Client: The target is a bacterial DUF211 domain-containing protein: MVFVKRIVLDVLKPHQPNALEFSSSIAKAGSDYRVHLTVIEVDERTETLQIEVVGNAIDFEAVQSTISDMGGSLHSIDEVEVQSETDAG

The starting antibody Fv, numbered sequentially along each chain, is: VH: EVQLVESGAEVKKPGSSVKVSCKASGDSFLSYAISWVRQAPGQGLEWMGGILPLFGAANYAQKFQGRVTITADESTSTAYMELSSLRSEDTAVYYCARQPLFGKGFDDDNGALAVWGQGTTVTVSS VL: QSALTQPASVSGSLGQSVTISCTGSSSDVAGYFGLSWYQQHPGKAPNLMIYDTKRASGVSNRFSGSKSGNTASLTISGLQAEDEADYYCSSIIDFPIRVFGGGTKLTVL

Co-folded model of the target and the binder:
């Protein structure tokens, strides 16, 4: 079994919600998520972001739907860290 | 050499379900997204949905939402598409195709569907 | 919801050039993923020809892709009988959600 520990996403966001609200909402998609958001570029209507999510078993569908619900668009999955996990202990 | 091999043709009655398999061979199954595309006789290509096997994440076209379920089994390198509540207009060839999950910049396929299965004919008749 | 519009049919004579258009929004054509073109002969699976404006591996240099504004174009030069097929454009509108154009039947006269 393979668990996703870290993802780095290229995301296009509308100006609202702001970066704090956007990253906070993603962090709330899991109980142990740590989210790091960097604004790469700001255009008239949108912002290009790099978003890192770290957790013990990242639920990509929850992260993706949270982004989409806030009006964001996923452009690419730039990095993924996975771990085979056979022992919680 | 990478191949996508689909399950055999099926004849179904209205109201039933069909499950088509798509077995990938060759390289890393987790490095790709798998799309399902259908084509009714004499009609165009229609994207139904897809799955990102690494994440177990499936997405569906709005038209099929609620009737289609797409899954993947990493241990067998196989994706599945199940279409329920079949109607005669669901008679079509069902293709699986894959695109890179990772890749940006210079030489990637930009998410293009470079490898296709041979297609599975599903006939829905009473 | 994005839509990609293609002419239903185009035709050309052997040795001529034809151009097939695909019109959508700027995000469909000039977006991050670009737009791809597929050729399909009767009874066969589609075959990737062009991704964005680049030829897929093994595709003849008679096939070229271009884009301008909201329109992508597939140009086939030196038409041959085997070029008679259906041609589809496709784009990713919100990864991994994809759309296809309605298709264009190319007839070689």
């Amino acid at each position: 079994m393979v668990f996703v520990k870290r993802i780095v996403l290229d995301v296009l966001k509308p100006h609202q919600p702001n970066a704090l609200e956007f990253s906070s909402s993603i962090a709330k998609a899991g109980s142990d998520y740590r989210v790091h958001l960097t604004v790469i570029e700001v255009d008239e209507r949108t912002e290009t972001l790099q978003i890192e999510v770290v957790g013990n078993a990242i639920d990509f569908e929850a992260v993706q739907s949270t982004i989409s619900d806030m009006g964001g668009s996923l452009h690419s999955i730039d990095e993924v860290e996975v771990q085979s996990e056979t022992d919680a202990g | 050499e990478v191949q996508l091999v689909e399950s055999g043709a099926e004849v179904k009655k209205p109201g039933s379900s069909v499950k088509v398999s798509c077995k990938a061979s060759g390289d890393s199954f987790l490095s790709y997204a798998i799309s399902w595309v259908r084509q009714a006789p004499g009609q165009g290509l229609e994207w139904m949905g897809g799955i990102l096997p690494l994440f177990g994440a499936a997405n569906y076209a709005q038209k099929f939402q609620g009737r289609v379920t797409i899954t993947a089994d990493e241990s067998t390198s196989t994706a599945y598409m199940e279409l329920s509540s079949l109607r005669s207009e669901d008679t079509a060839v069902y293709y699986c195709a894959r695109q890179p999950l990772f890749g940006k910049g210079f030489d990637d396929d930009n998410g293009a569907l470079a490898v296709w299965g041979q297609g599975t004919t599903v006939t829905v008749s009473s | 919801q994005s839509a990609l519009t293609q002419p239903a049919s185009v035709s050309g004579s052997l040795g001529q050039s034809v151009t097939i258009s695909c019109t959508g929004s700027s995000s469909d054509v000039a977006g991050y993923f670009g737009l791809s073109w597929y050729q399909q002969h009767p009874g066969k699976a589609p075959n990737l020809m062009i991704y964005d404006t680049k030829r897929a591996s093994g595709v003849s240099n008679r096939f070229s892709g271009s884009k301008s504004g909201n329109t992508a174009s597939l140009t086939i030069s030196g038409l041959q009988a085997e070029d008679e097929a259906d041609y589809y454009c496709s784009s990713i509108i919100d990864f991994p959600i994809r759309v296809f154009g309605g298709g264009t039947k190319l007839t070689v006269l």

Consultant: Every structure and binding outcome here is a computed prediction, not a measurement.

Client: What does heavy-chain L101D+F102N with light-chain Y32E do to predicted affinity?

Consultant: Heavy-chain L101 and F102 rest on target I77, F102 also on V80, and light-chain Y32 meets target H75 and S76. Predicted affinity falls, so the starting design remains the parent. No reliable pose emerges; replacing three packing residues with polar or charged ones may remove too much hydrophobic contact.

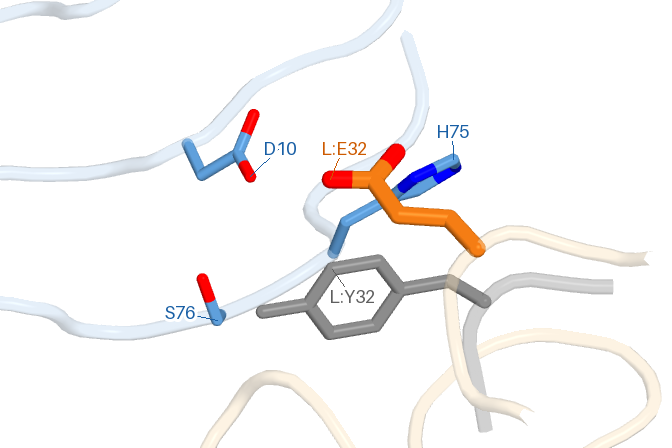
Light-chain Y32E near target D10, H75 and S76, with the old side chain gray, the new one orange and target residues blue. In every panel, a dashed line is a polar contact in that particular model; the text goes by what most predictions agree on, which may be fewer bonds.

Client: How does modelled binding shift with heavy-chain G105R+F106K and light-chain Y32F?

Consultant: Of these, only light-chain Y32 has steady contacts, with target H75 and S76. Predicted binding shifts upward, and this variant becomes the parent. Heavy-chain R105 reaches target D10, plausibly helped by their opposite charges. The other two new residues make no lasting contact, and light-chain F95 loses a backbone hydrogen bond to target Q64.

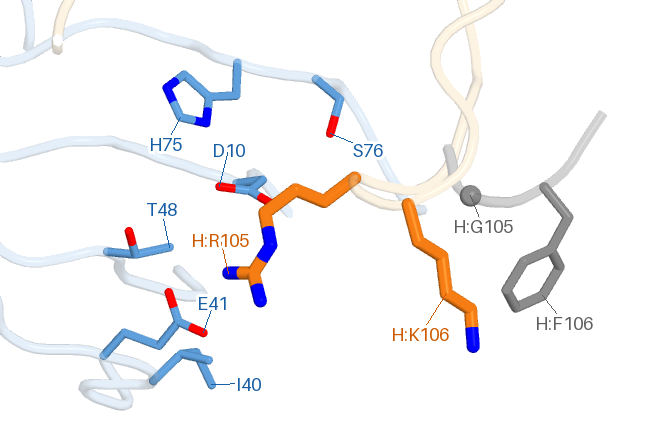
Heavy-chain G105R+F106K near target D10, E41 and H75, with the old binder overlaid on the new pose.

Client: Does heavy-chain F102N with light-chain A30R+I92L+F95L push computed affinity up or down?

Consultant: Heavy-chain F102 covers target I77 and V80. Light-chain A30 grazes target L12 and H75, light-chain I92 has no steady partner, and light-chain F95 lies against target L74 and I77, bonding to L74's backbone. Affinity is predicted to go up, making this the parent.

Heavy-chain L101 and N102 now form backbone hydrogen bonds with target I77, and heavy-chain G103 with target D78. Light-chain L92 meets target H75, while light-chain D94 and L95 bond to target Q64. Shedding two rings may let the loops settle closer to the target's strand.

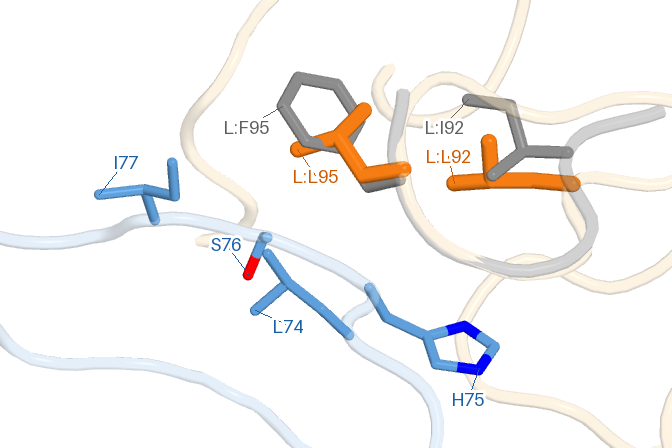
Light-chain I92L+F95L beside target L74, H75, S76 and I77.

Client: With heavy-chain N59T and light-chain F32I+L95I, is predicted binding tightened or loosened?

Consultant: Heavy-chain N59 has no steady partner. In this parent, light-chain F32 touches target H75, and light-chain L95 nestles against target L74 and I77. Binding is loosened, by the look of the prediction. Both isoleucines lose that packing, although I95 keeps its backbone bonds. Branching next to the backbone may fit poorly here.

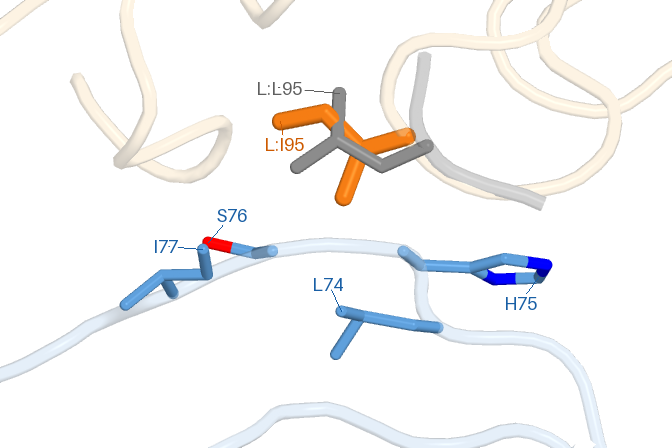
Light-chain L95I beside target L74 through I77.

Client: Is heavy-chain A58G+N102T+K104Y with light-chain D94E expected to hold the target more firmly than the parent does?

Consultant: Heavy-chain A58 brushes target E61, while heavy-chain N102 and K104 engage target I77 and D78, respectively. Light-chain D94 hydrogen-bonds to target Q64, S68 and the L74 backbone. The predicted hold is far less firm, with no dependable pose. Glutamate's extra length could upset that network, but the other mutations may contribute.

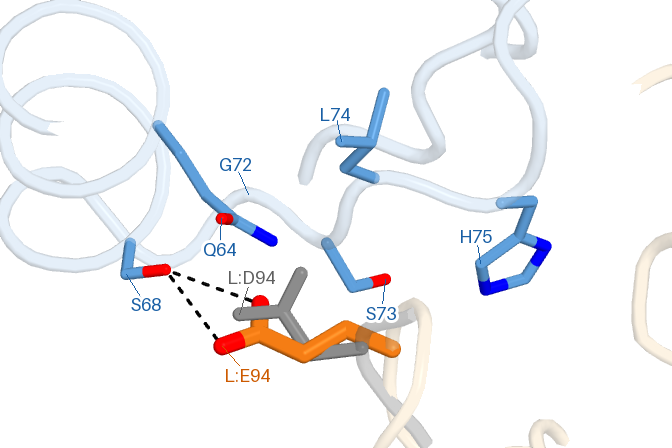
Light-chain D94E among target Q64, S68, S73 and L74.

Client: Is heavy-chain G56Y+N102H with light-chain R30N+F33N predicted to bind less well than the parent?

Consultant: Heavy-chain G56 skims target E61, and heavy-chain N102 bonds to target I77. Light-chain R30 lacks a steady contact, while light-chain F33 covers target H75 and S76. Yes, it is expected to bind less well. Heavy-chain H102 loses the backbone bond, and light-chain N33 trades ring packing for a bond to target H75's backbone, apparently too little compensation.

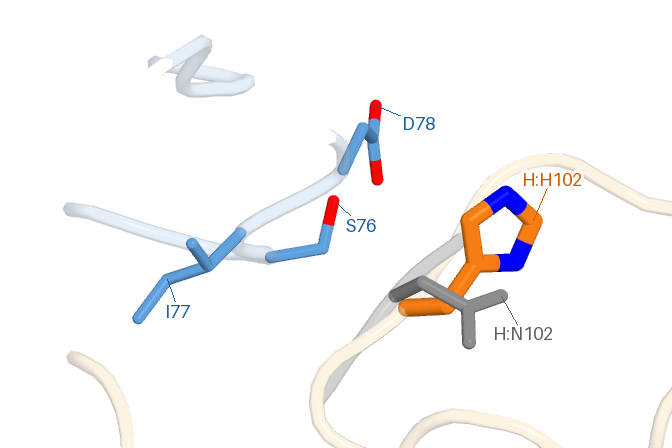
Heavy-chain N102H beside target S76, I77 and D78.

Client: What happens to modelled affinity with heavy-chain L54F+F55N and light-chain R30T+D94S?

Consultant: Heavy-chain L54 and F55 cover the target's hydrophobic V4, F60, I77 and V80. Light-chain R30 is unengaged, and light-chain D94 bonds to target Q64, S68 and L74. Predicted affinity drops sharply. Without a trustworthy pose, I can only infer that asparagine suits the oily patch poorly and serine cannot replace aspartate's bonds.

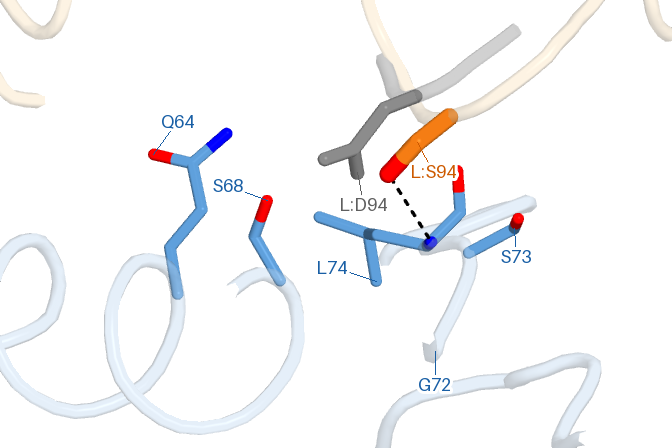
Light-chain D94S among target Q64, S68, S73 and L74.

Client: Which way, if any, is binding expected to shift with heavy-chain F55Y+G56E+A58Q and light-chain L95I?

Consultant: Heavy-chain F55 sits on target V4, F60 and I77, heavy-chain G56 and A58 graze target E61, and light-chain L95 contacts target L74 and I77. Modelled binding shifts far downward. Heavy-chain Y55 actually touches more of the target and Q58 gains a backbone bond, so added contacts can mislead. Light-chain I95 loses target I77, and heavy-chain E56 may be repelled by target E61.

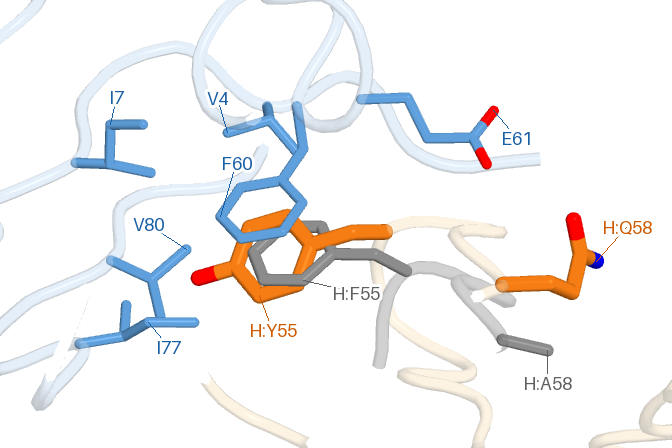
Heavy-chain F55Y+A58Q near target V4, I7, F60, E61, I77 and V80.

Client: Is computed affinity pushed up or down by heavy-chain A57S with light-chain L95F+P96L?

Consultant: Heavy-chain A57 rests on target F60 and E61, and light-chain L95 on target L74 and I77; light-chain P96 has no steady partner. Predicted affinity goes down a long way. The pose moves, heavy-chain S57 leaves target F60, and backbone pairing with target L74 and I77 disappears. A bulkier residue and the loss of a rigid proline may reshape the light-chain loop.

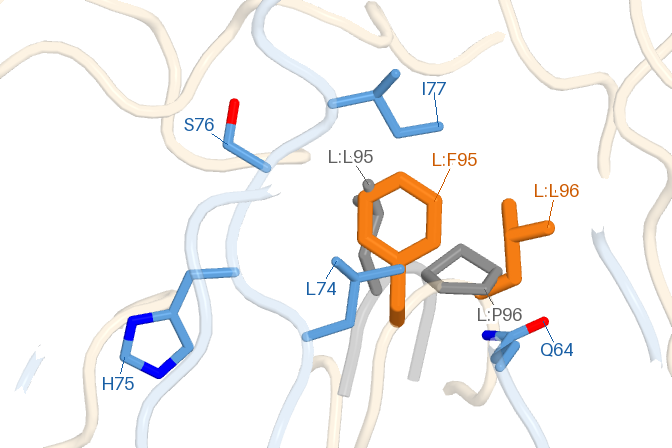
Light-chain L95F+P96L near target Q64 and L74 through I77.

Client: Does heavy-chain N59P+N102D with light-chain L95E tighten or loosen predicted binding?

Consultant: Heavy-chain N59 is unengaged, heavy-chain N102 bonds to target I77, and light-chain L95 lies against target L74 and I77. Computed binding loosens greatly, leaving no convincing pose. Placing charge against those hydrophobic residues is probably costly, and heavy-chain D102 could also repel target D78.

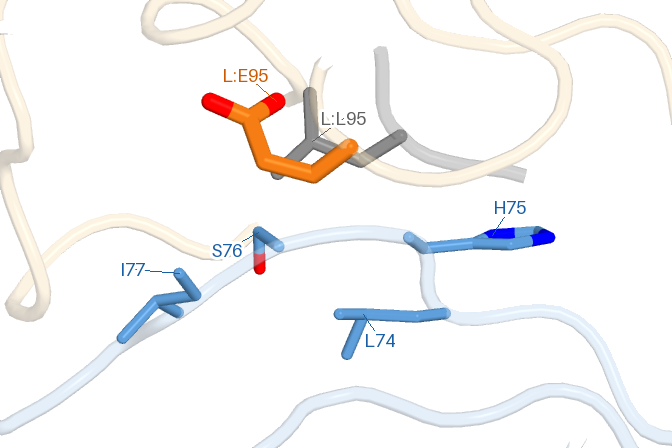
Light-chain L95E beside target L74 through I77.

Client: Is the target predicted to be bound more firmly with heavy-chain A58L+L101G and light-chain L92I?

Consultant: Heavy-chain A58 brushes target E61, heavy-chain L101 pairs with target I77's backbone, and light-chain L92 meets target H75. No, far less firmly, according to the prediction, and the pose is uncertain. Glycine can still form backbone bonds, but may leave the loop too flexible to keep them.

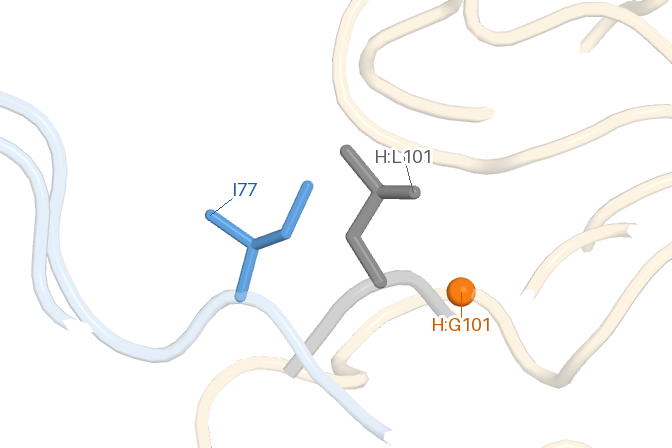
Heavy-chain L101G beside target I77, with the variant overlaid on the parent's pose.

Client: Is heavy-chain L101N+G103I+D107P with light-chain L95F expected to bind less well than the parent?

Consultant: Heavy-chain L101 and G103 bond through their backbones to target I77 and D78, as light-chain L95 does to target Q64 and L74. Heavy-chain D107 has no steady contact. Yes, predicted binding is much weaker. No pose is reliable enough to explain it, though removing a glycine and adding a proline could distort the heavy-chain loop.

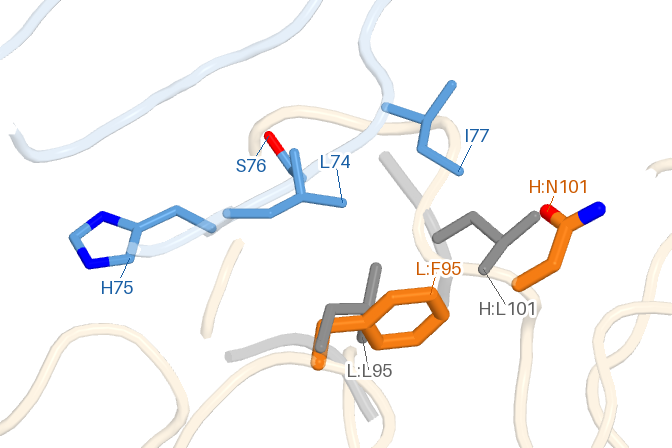
Light-chain L95F and heavy-chain L101N near target L74 through I77.

Client: What does heavy-chain S28I+N102F do to computed affinity?

Consultant: Heavy-chain S28 makes no steady contact, while N102 has its backbone bond to target I77. The pair reduces predicted affinity. Heavy-chain I28 stays unengaged, and the restored phenylalanine covers target I77 and V80, but backbone bonds from heavy-chain 102 and 103 vanish. This suggests those bonds matter more than the ring's packing.

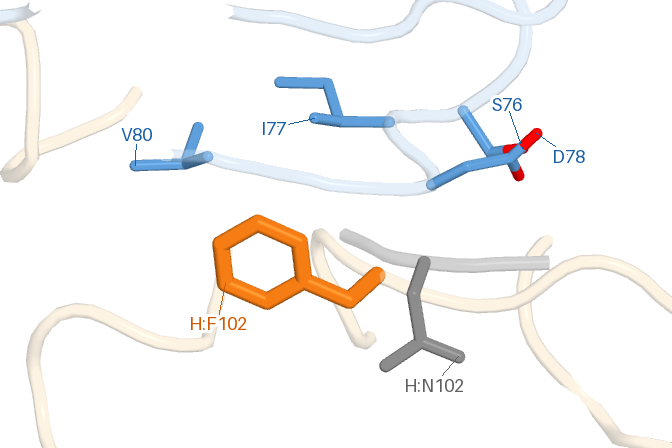
Heavy-chain N102F near target S76, I77, D78 and V80.

Client: How does modelled binding shift, if at all, with heavy-chain L52I+R105K?

Consultant: Heavy-chain L52 leans on target F60, and in this parent heavy-chain R105 has no steady partner. Predicted binding shifts upward, and both mutations carry forward. Heavy-chain I52 touches both target F60 and I77, and heavy-chain F55 regains target V80. Since the lysine is also unengaged, better hydrophobic fit is the likelier cause, though neither mutation is tested alone.

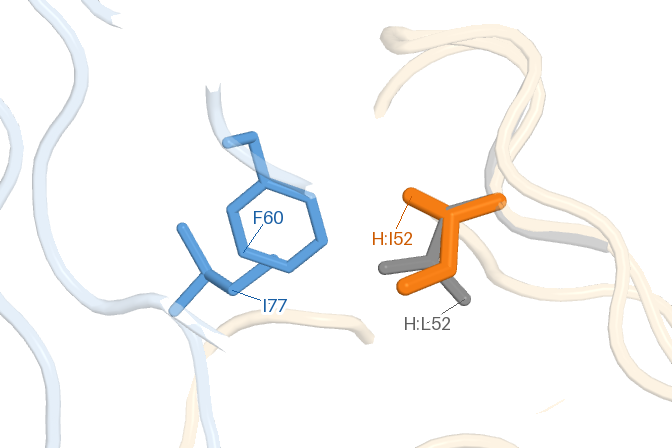
Heavy-chain L52I beside target F60 and I77.

Client: Is heavy-chain L101D with light-chain V29L expected to move affinity up or down?

Consultant: Heavy-chain L101 both packs against and bonds to target I77, and light-chain V29 fits against target L12, P14 and T46. Predicted affinity moves down. The pose changes: heavy-chain D101 loses contact, light-chain L29 moves to target R45, and light-chain D52 approaches the like-charged target E41 and D43. Aspartate again seems ill-suited beside target I77.

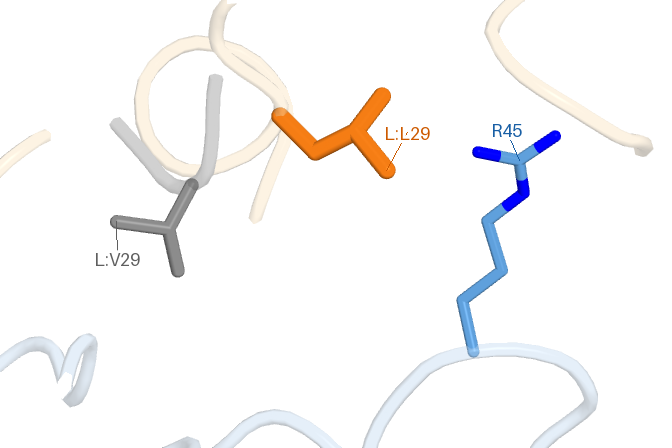
Light-chain V29L near target R45, with the old binder overlaid on the new pose.

Client: Which design comes out best, and what does this target want?

Consultant: The best carries heavy-chain L52I+F102N+G105K+F106K and light-chain A30R+Y32F+I92L+F95L. It is predicted to bind far better than the start, with moderate confidence in its interface: VH: EVQLVESGAEVKKPGSSVKVSCKASGDSFLSYAISWVRQAPGQGLEWMGGIIPLFGAANYAQKFQGRVTITADESTSTAYMELSSLRSEDTAVYYCARQPLNGKKKDDDNGALAVWGQGTTVTVSS VL: QSALTQPASVSGSLGQSVTISCTGSSSDVRGFFGLSWYQQHPGKAPNLMIYDTKRASGVSNRFSGSKSGNTASLTISGLQAEDEADYYCSSLIDLPIRVFGGGTKLTVL

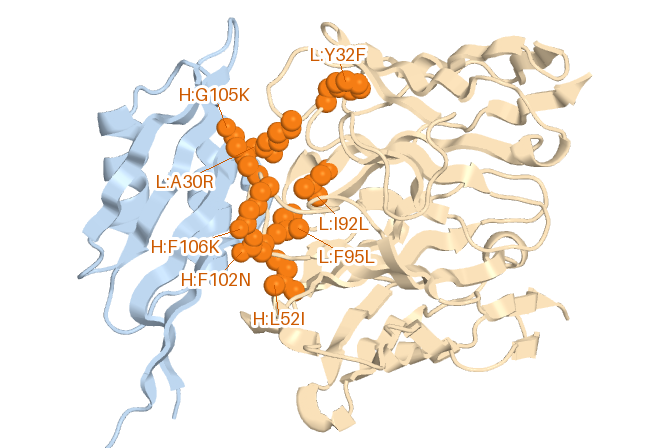
The final complex, with the target pale blue, the binder pale orange and side chains that differ from the start as orange spheres.

Consultant: Mutations come in groups here, so individual preferences are inferences. The predictions favor hydrophobic cover for target V4, F60, I77 and V80, supplied by heavy-chain I52, L54, F55 and A57. They also favor hydrogen bonding along the target strand from S73 to D78, with leucine at heavy-chain 101 and light-chain 95, asparagine at heavy-chain 102 and glycine at heavy-chain 103. Light-chain 94 does best as aspartate, bonding to target Q64 and S68. Light-chain V29, F33 and L92 add nonpolar packing around target L12 and H75.

The predictions disfavor acidic residues beside target I77, polar replacements for heavy-chain F55, rings at heavy-chain 102, and isoleucine or phenylalanine at light-chain 95. Extra packing seems to help most when it leaves the backbone bonds along that strand in place.